The surface this antibody covers is a patch of strands and loops on an SH3 domain-containing protein from Streptomyces, where charged side chains lie beside prolines and aromatic rings. Every structure here is a computer model, and every verdict on binding is a prediction drawn from the modeled interface, not a measurement.

The target sequence is: MFSDGLRLRGGPGAHEPVWGQLYESDTLTVTECQGNWAHVRLEGRSAGGLRDGTVGWSASRYVLPAPVPEISRALPPGC

The starting antibody Fv is: VH: QVQLQHSGGGLEQPGGSLRISCAASGFTYNNYAMSWVRQAPGKGLQWVSTIQGDGGLAHYADSVRGRFTVSRDTSKNMVYLQMNSLRVEDTALYYCVKYDSGEDFWGQGTLVTVSS VL: DIQMTQSPATLSVSPGETVTLSCRASQSVLSDLAWYRHKAGQAPMILVSGENTLASGAPARFSGSGYGTEFTLTITSLQSEDFAVYYCLQYHSPGLTFGQGTKVEVK

Predicted complex (target, then binder):
Amino acid sequence: MFSDGLRLRGGPGAHEPVWGQLYESDTLTVTECQGNWAHVRLEGRSAGGLRDGTVGWSASRYVLPAPVPEISRALPPGC
Amino acid sequence: QVQLQHSGGGLEQPGGSLRISCAASGFTYNNYAMSWVRQAPGKGLQWVSTIQGDGGLAHYADSVRGRFTVSRDTSKNMVYLQMNSLRVEDTALYYCVKYDSGEDFWGQGTLVTVSS
Amino acid sequence: DIQMTQSPATLSVSPGETVTLSCRASQSVLSDLAWYRHKAGQAPMILVSGENTLASGAPARFSGSGYGTEFTLTITSLQSEDFAVYYCLQYHSPGLTFGQGTKVEVK
Repeated sequence: MFSDGLRLRGGPGAHEPVWGQLYESDTLTVTECQGNWAHVRLEGRSAGGLRDGTVGWSASRYVLPAPVPEISRALPPGC
Repeated sequence: QVQLQHSGGGLEQPGGSLRISCAASGFTYNNYAMSWVRQAPGKGLQWVSTIQGDGGLAHYADSVRGRFTVSRDTSKNMVYLQMNSLRVEDTALYYCVKYDSGEDFWGQGTLVTVSS
Repeated sequence: DIQMTQSPATLSVSPGETVTLSCRASQSVLSDLAWYRHKAGQAPMILVSGENTLASGAPARFSGSGYGTEFTLTITSLQSEDFAVYYCLQYHSPGLTFGQGTKVEVK
């Protein structure tokens, strides 16, 4: 069920410290991108135990095709 | 040219307080995480604290939790470590570490000595 | 906390030799591991991170291998500057941990 998960990092880079893991059941808002990295905010508690509103960076290719907010008509900055 | 400048080290007594800082320059972005890492005399490297690039969340080693506070001023590209209730075992060379897209950068460190 | 155990504690070798250093994590860190060389009087220098990403300032004689809990650093053709202490670091959790270090010294 919970295999490797998507890393949530403290900054936009592969060497950035990992803060926790995100899973397919988690709901996220993408707020901006920088290079290949997307800044996300957790909507509700994650399946891995991260609190509602936790923020961080994940590889953008895993989060961009499925943005959460339905009211947004434009991509977030840098995306 | 990337530079990390430390300041604020010195001598304190047990129970005292000290604030050390690290100024980063030469980076394109200032939203990467930063860490403090220390090395006591004759010992290995020990992680102390990390603060997220957005300045919000921080985490601490058990040995310093409740006594040390990491903070940053993103507009000035500064990171701070407020060290309270100092103990002799906090004596060490303190490095700041700034992460970048695929690398990290270390300052040369600042010495904190805690002794009576 | 994720504990990182390095072996050996000390390695006595001659210049030009090829050596392999080991690092074991108490639980999986996936590929979130980095290797550092720390020479006396200098800041630690990152060598390799992730699955085998050579840091931009690191010599090509360094390479990493491993995933999960077992990791190695290989140094081919040791140079004089390679006689130093080496650390592994896991950055898979907010609480980062270094291994205790491996000292590489001249025989």

Numbering runs sequentially along each chain. Antibody residues are marked VH or VL, and unmarked residues belong to the target.

The first mutant has phenylalanine in place of VH Tyr32, valine in place of VL Tyr91 and tyrosine in place of VL Pro94. Originally, VH Tyr32 lies against Pro12 and Glu16 and hydrogen-bonds to Gln34, VL Tyr91 meets His15, Pro17 and the Val18 backbone, and VL Pro94 touches Trp19. The combination is predicted to be strongly deleterious, and no reliable complex emerges. Phenylalanine lacks the hydroxyl to bond with Gln34, one possible cause.

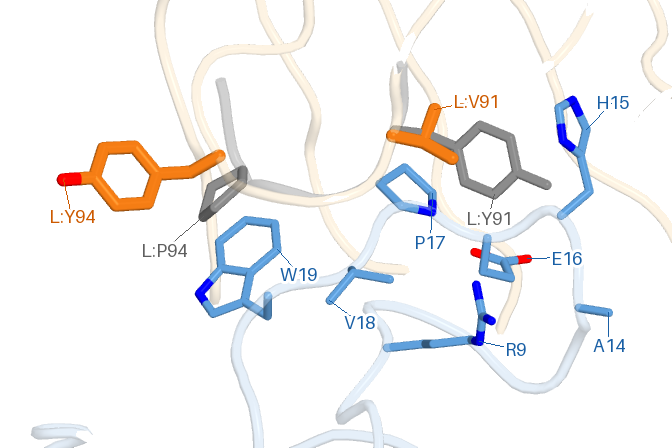
Valine in place of VL Tyr91 and tyrosine in place of VL Pro94, overlaid on the earlier pose near His15, Pro17 and Trp19, with old side chains gray, new ones orange and target residues blue. Throughout, dashed lines are the polar contacts of just the one model drawn; a bond that most other predictions lack is treated as absent in the text.

The next mutant puts phenylalanine in place of VH Gln52, which contacts Gly10 and Trp19 and bonds to the Val55 backbone. It adds threonine in place of VH Asp54, tyrosine in place of VH His59 and asparagine in place of VH Asp104, residues that meet His39, Trp19 and His15 respectively. A strongly deleterious effect is predicted, with the pose uncertain. Disturbing several hydrogen bonds together may be responsible.

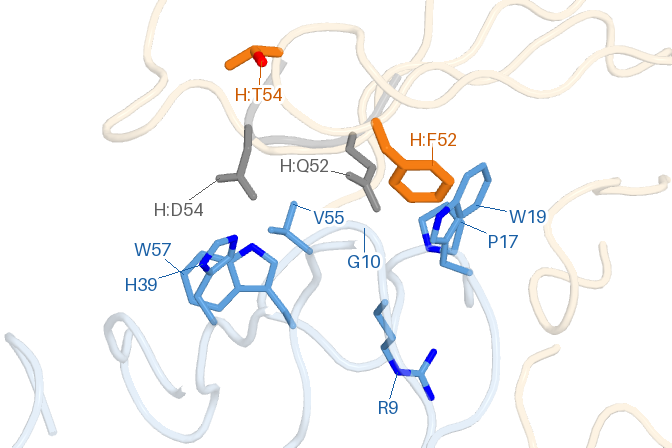
Phenylalanine in place of VH Gln52 and threonine in place of VH Asp54, with Gly10, Trp19, His39 and Val55.

Consider serine in place of VH Tyr29, isoleucine in place of VH Leu57 and glycine in place of VL Leu30. The original side chains rest on Gln34, on Trp19, and on Asp4 and Arg7, respectively. This too is predicted to be highly deleterious. Lost packing could contribute, though there is no trustworthy pose to confirm it.

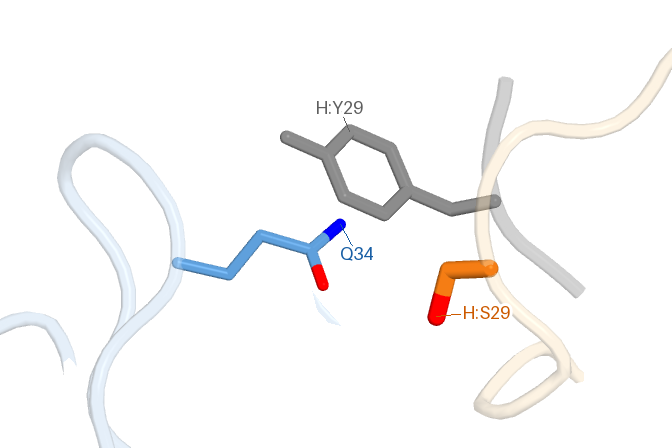
Serine in place of VH Tyr29, overlaid on the earlier pose beside Gln34.

Another mutant carries tyrosine in place of VH Asp54, the partner of His39, and glutamate in place of VL Pro94, beside Trp19. It also has glutamine in place of VH Gly102 and threonine in place of VL Ala34, both of which graze His15. The prediction is strongly deleterious, and the docking is unresolved. All four replacements are larger, so crowding is plausible.

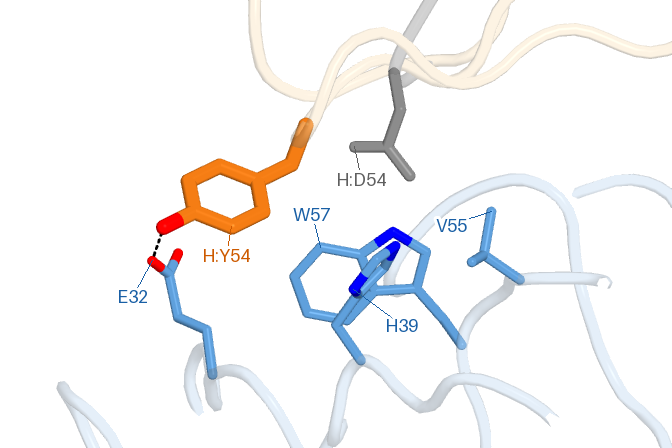
Tyrosine in place of VH Asp54, with Glu32, His39, Val55 and Trp57.

Leucine in place of VH Tyr29 and glutamate in place of VH Asp54 next alter the contacts with Gln34 and His39. With them come phenylalanine in place of VH Tyr99 and glutamate in place of VL Tyr91, whose rings both meet His15 and Pro17. The set is predicted to be severely deleterious and yields no dependable pose. A carboxylate may be poorly suited to packing against proline, particularly near the acidic Glu16.

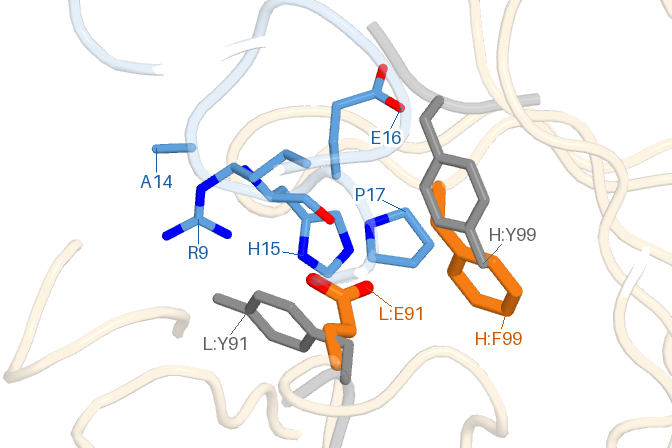
Glutamate in place of VL Tyr91 and phenylalanine in place of VH Tyr99, overlaid on the earlier pose near His15, Glu16 and Pro17.

Now take phenylalanine in place of VH Tyr29, leucine in place of VH Glu103 and glycine in place of VL His92. The old residues respectively lie on Gln34, brush His15 and hydrogen-bond to Gln21. These edits are predicted to be roughly neutral, and the starting antibody remains the best design so far. Neither new VH residue holds a steady contact, while VL Gly92 bonds to Gln21 through its backbone. The pose shifts, and gains at His15 and Pro17 may offset losses at Pro12 and Gln34.

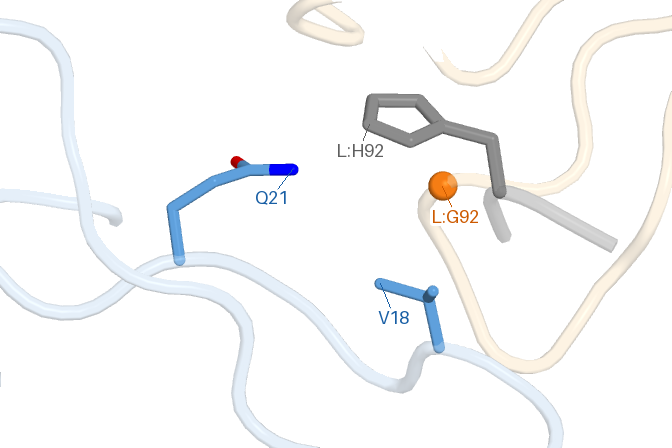
Glycine in place of VL His92, with Val18 and Gln21.

The following mutant has tyrosine in place of VH Ala58, at the fringe of Trp19, and asparagine in place of VL Tyr91, against His15 and Pro17. Glycine in place of VL Asp32 changes a residue that forms salt bridges with Arg7 and Arg9. A strongly deleterious result is predicted, without a credible pose. Leaving both arginines without that countercharge is a likely cost.

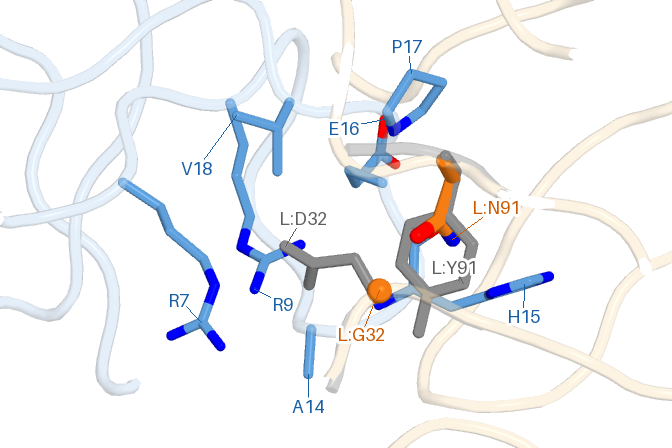
Asparagine in place of VL Tyr91 and glycine in place of VL Asp32, overlaid on the earlier pose near Arg7, Arg9, His15 and Pro17.

Glycine in place of VL Asp32 recurs with leucine in place of VH Tyr32, asparagine in place of VH Asp104 and leucine in place of VL Pro94. The original residues engage the arginine pair, Gln34, His15 and Trp19, respectively. Again the edits are predicted to be very deleterious, and the model cannot place the antibody reliably. Removing the salt bridges and the Gln34 bond together may explain this.

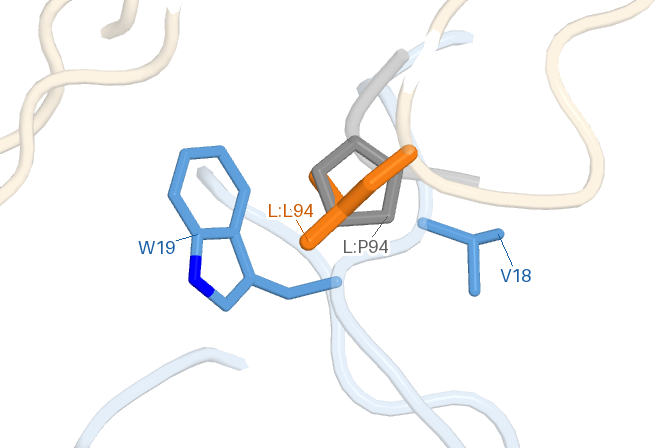
Leucine in place of VL Pro94, overlaid on the earlier pose beside Val18 and Trp19.

Next come tryptophan in place of VH Gln52 and tryptophan in place of VH Leu57, both neighbors of Trp19. Lysine in place of VH Tyr32 and valine in place of VL His92 change the partners of Gln34 and Gln21. This mutant is predicted to be strongly deleterious, with no settled pose. Two added indole rings may not fit around Trp19.

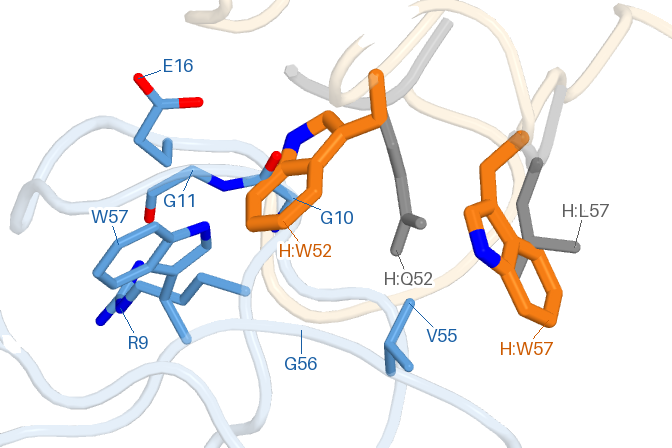
Tryptophan in place of VH Gln52 and of VH Leu57, overlaid on the earlier pose near Gly10, Val55 and Trp57.

Arginine in place of VH Tyr29 and phenylalanine in place of VH Tyr32 then change two contacts with Gln34. Proline in place of VH Ala33 and leucine in place of VH Ser101 affect residues whose backbones bond to Glu16 and Ala14. The predicted effect is heavily deleterious, and the complex is poorly defined. Proline has no backbone NH to donate and may also distort CDR-H1.

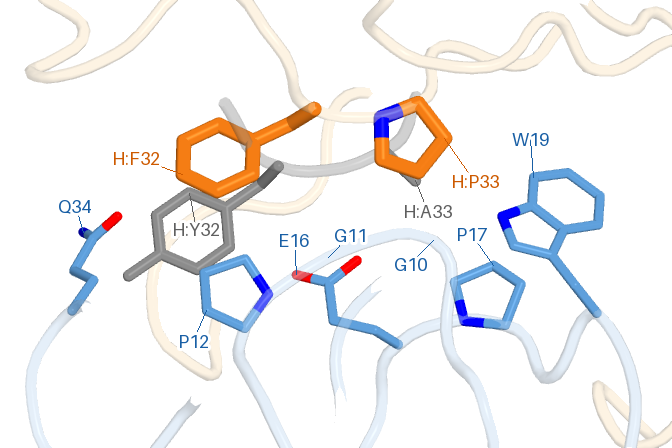
Phenylalanine in place of VH Tyr32 and proline in place of VH Ala33, with Pro12, Glu16 and Gln34.

A further mutant combines isoleucine in place of VH Leu57, on Trp19, with asparagine in place of VL His92, bonded to Gln21. It includes leucine in place of VH Glu103 and asparagine in place of VL Ser93, which skim His15 and Val18. It is predicted to be deleterious, though less so than the earlier losses. The pose is doubtful, leaving no contacts to explain the decline.

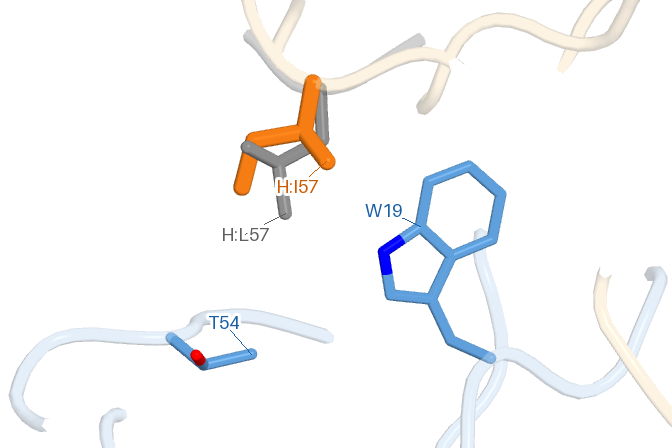
Isoleucine in place of VH Leu57, with Trp19 and Thr54.

Still on the starting antibody, consider serine in place of VH Leu57, lysine in place of VL Leu30 and tyrosine in place of VL Leu96. These leucines touch Trp19, Asp4 and Arg7, and Pro17, respectively. The mutant is predicted to be strongly beneficial and becomes the best design so far, so all three edits carry forward. VH Ser57 stays against Trp19, and VL Lys30 forms a salt bridge with Asp4. VL Tyr96 covers Pro17 and Val18 and bonds to the Val18 backbone. VH Asn31 also trades Pro12 and Gln34 for Glu32 and Trp57. Adding polar bonds while retaining packing probably helps, although no edit can be credited alone.

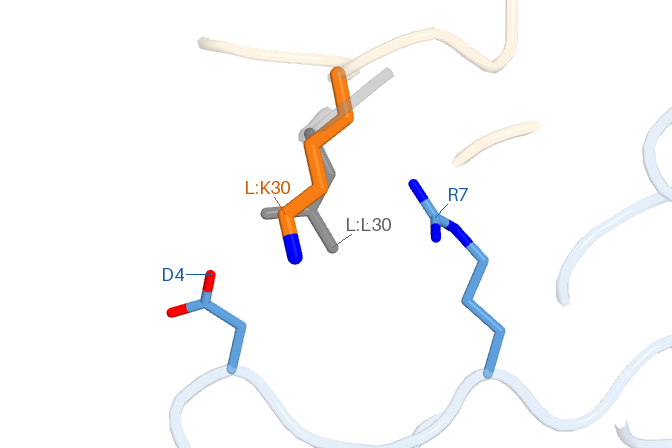
Lysine in place of VL Leu30, with Asp4 and Arg7.

Onto this design go phenylalanine in place of VH Tyr99, which now touches Pro17, and arginine in place of VH Asp100, which bonds to His15 through its backbone and sits near the like-charged Glu16. They are joined by aspartate in place of VL Ser31, now barely reaching Arg7, and leucine in place of VL Tyr91, which spans Ala14 through Val18. Together they are predicted to be beneficial, and all four are kept in the best design so far. VL Asp31 pairs with Arg7, VH Arg100 keeps a backbone bond to His15, and the unchanged VH Lys98 gains a salt bridge with Glu16. VH Phe99 and VL Leu91 both lie against His15 and Pro17. Better charge matching is a likely reason, and VL position 91 evidently needs no ring in this setting.

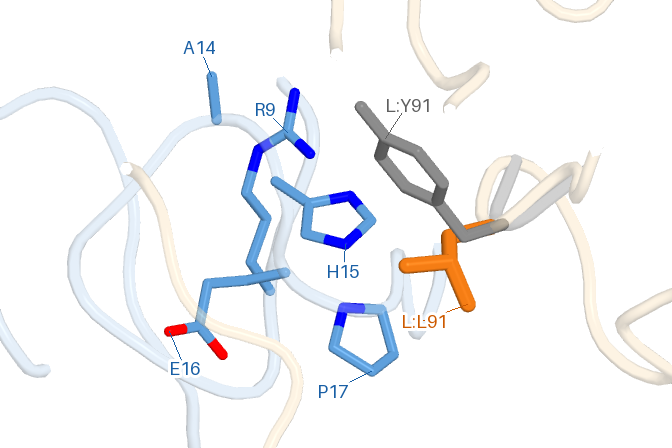
Leucine in place of VL Tyr91, with Ala14, His15, Glu16 and Pro17.

The next mutant has phenylalanine in place of VH Gly56, which makes no steady contact, and lysine in place of VH Phe99, on His15 and Pro17. Serine in place of VL Asp31 and serine in place of VL Asp32 change the partners of Arg7 and Arg9. These edits are predicted to be strongly deleterious and are dropped. VH Phe56 reaches Arg51, Gly53 and Thr54, but VH Lys99 retains only Pro17 and the serines make little contact. The added packing apparently cannot repay the lost salt bridges and His15 contact.

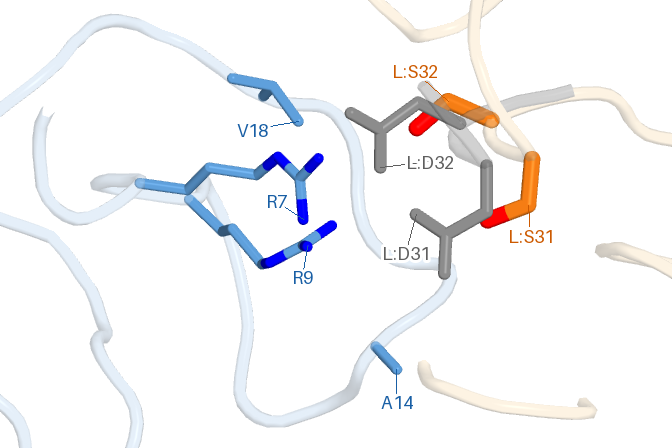
Serine in place of VL Asp32 and of VL Asp31, with Arg7, Arg9 and Val18.

Returning to the best design so far, take arginine in place of VH Tyr32, which now lies on Pro12, Gln34 and Trp57 and bonds to Gln34. Add serine in place of VH Gly56, which lacks a stable contact, and asparagine in place of VL His92, which grazes Val18. The outcome is predicted to be about neutral, and the edits are not kept. VH Arg32 preserves the Gln34 bond and the packing on Pro12 and Trp57, while the other two contribute little. Conserving those roles probably explains the tolerance, although VL Lys30 now sits near the like-charged Arg7.

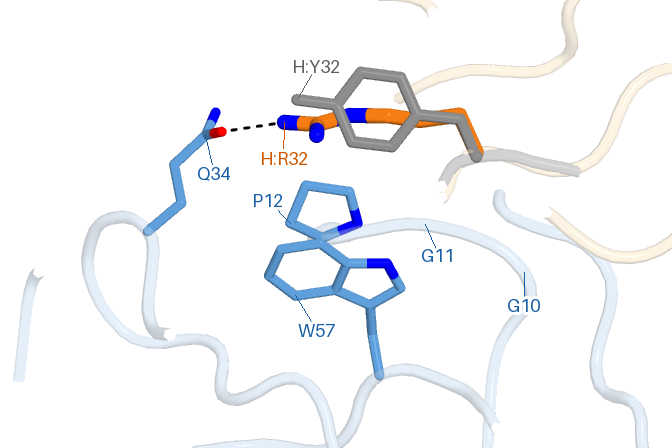
Arginine in place of VH Tyr32, with Pro12, Gln34 and Trp57.

The best design overall thus carries VH Ser57, Phe99 and Arg100 with VL Lys30, Asp31, Leu91 and Tyr96. It has a confidently modeled interface and is predicted to bind far better than the starting antibody.

Its sequence is: VH: QVQLQHSGGGLEQPGGSLRISCAASGFTYNNYAMSWVRQAPGKGLQWVSTIQGDGGSAHYADSVRGRFTVSRDTSKNMVYLQMNSLRVEDTALYYCVKFRSGEDFWGQGTLVTVSS VL: DIQMTQSPATLSVSPGETVTLSCRASQSVKDDLAWYRHKAGQAPMILVSGENTLASGAPARFSGSGYGTEFTLTITSLQSEDFAVYYCLQLHSPGYTFGQGTKVEVK

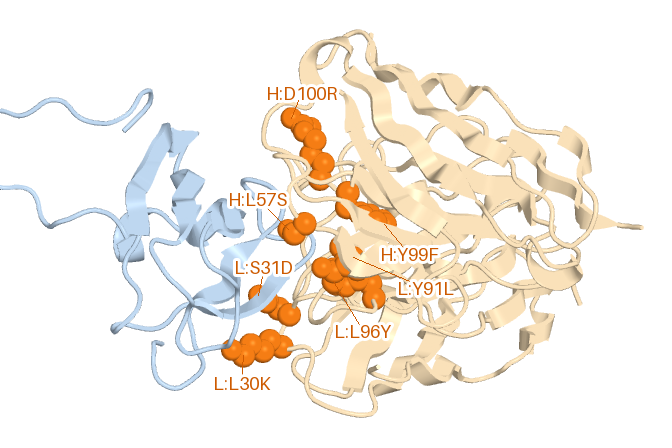
The whole final complex, with the target pale blue, the antibody pale orange and the side chains that differ from the start as orange spheres.

For this target, the predictions favor a binder that grips the stretch from His15 to Trp19 and matches the charges around it. His15 and Pro17 suit hydrophobic side chains at VH 99 and VL 91, with VH Asp104 bonding to His15 and VL Tyr96 to the Val18 backbone. Arg7 and Arg9 call for aspartates at VL 31 and 32, and Glu16 for VH Lys98 without an acid at VH 100. Around Trp19, VH Gln52 and a small polar residue at VH 57 are favored. VH 32 suits tyrosine or arginine, each able both to pack and to bond with Gln34.

The changes to avoid are removing the acids that face the arginines, crowding Trp19, and replacing VH Asp54 or VL Pro94. Because the edits came in groups, these cautions are inferences about combinations and do not establish the effect of any single edit.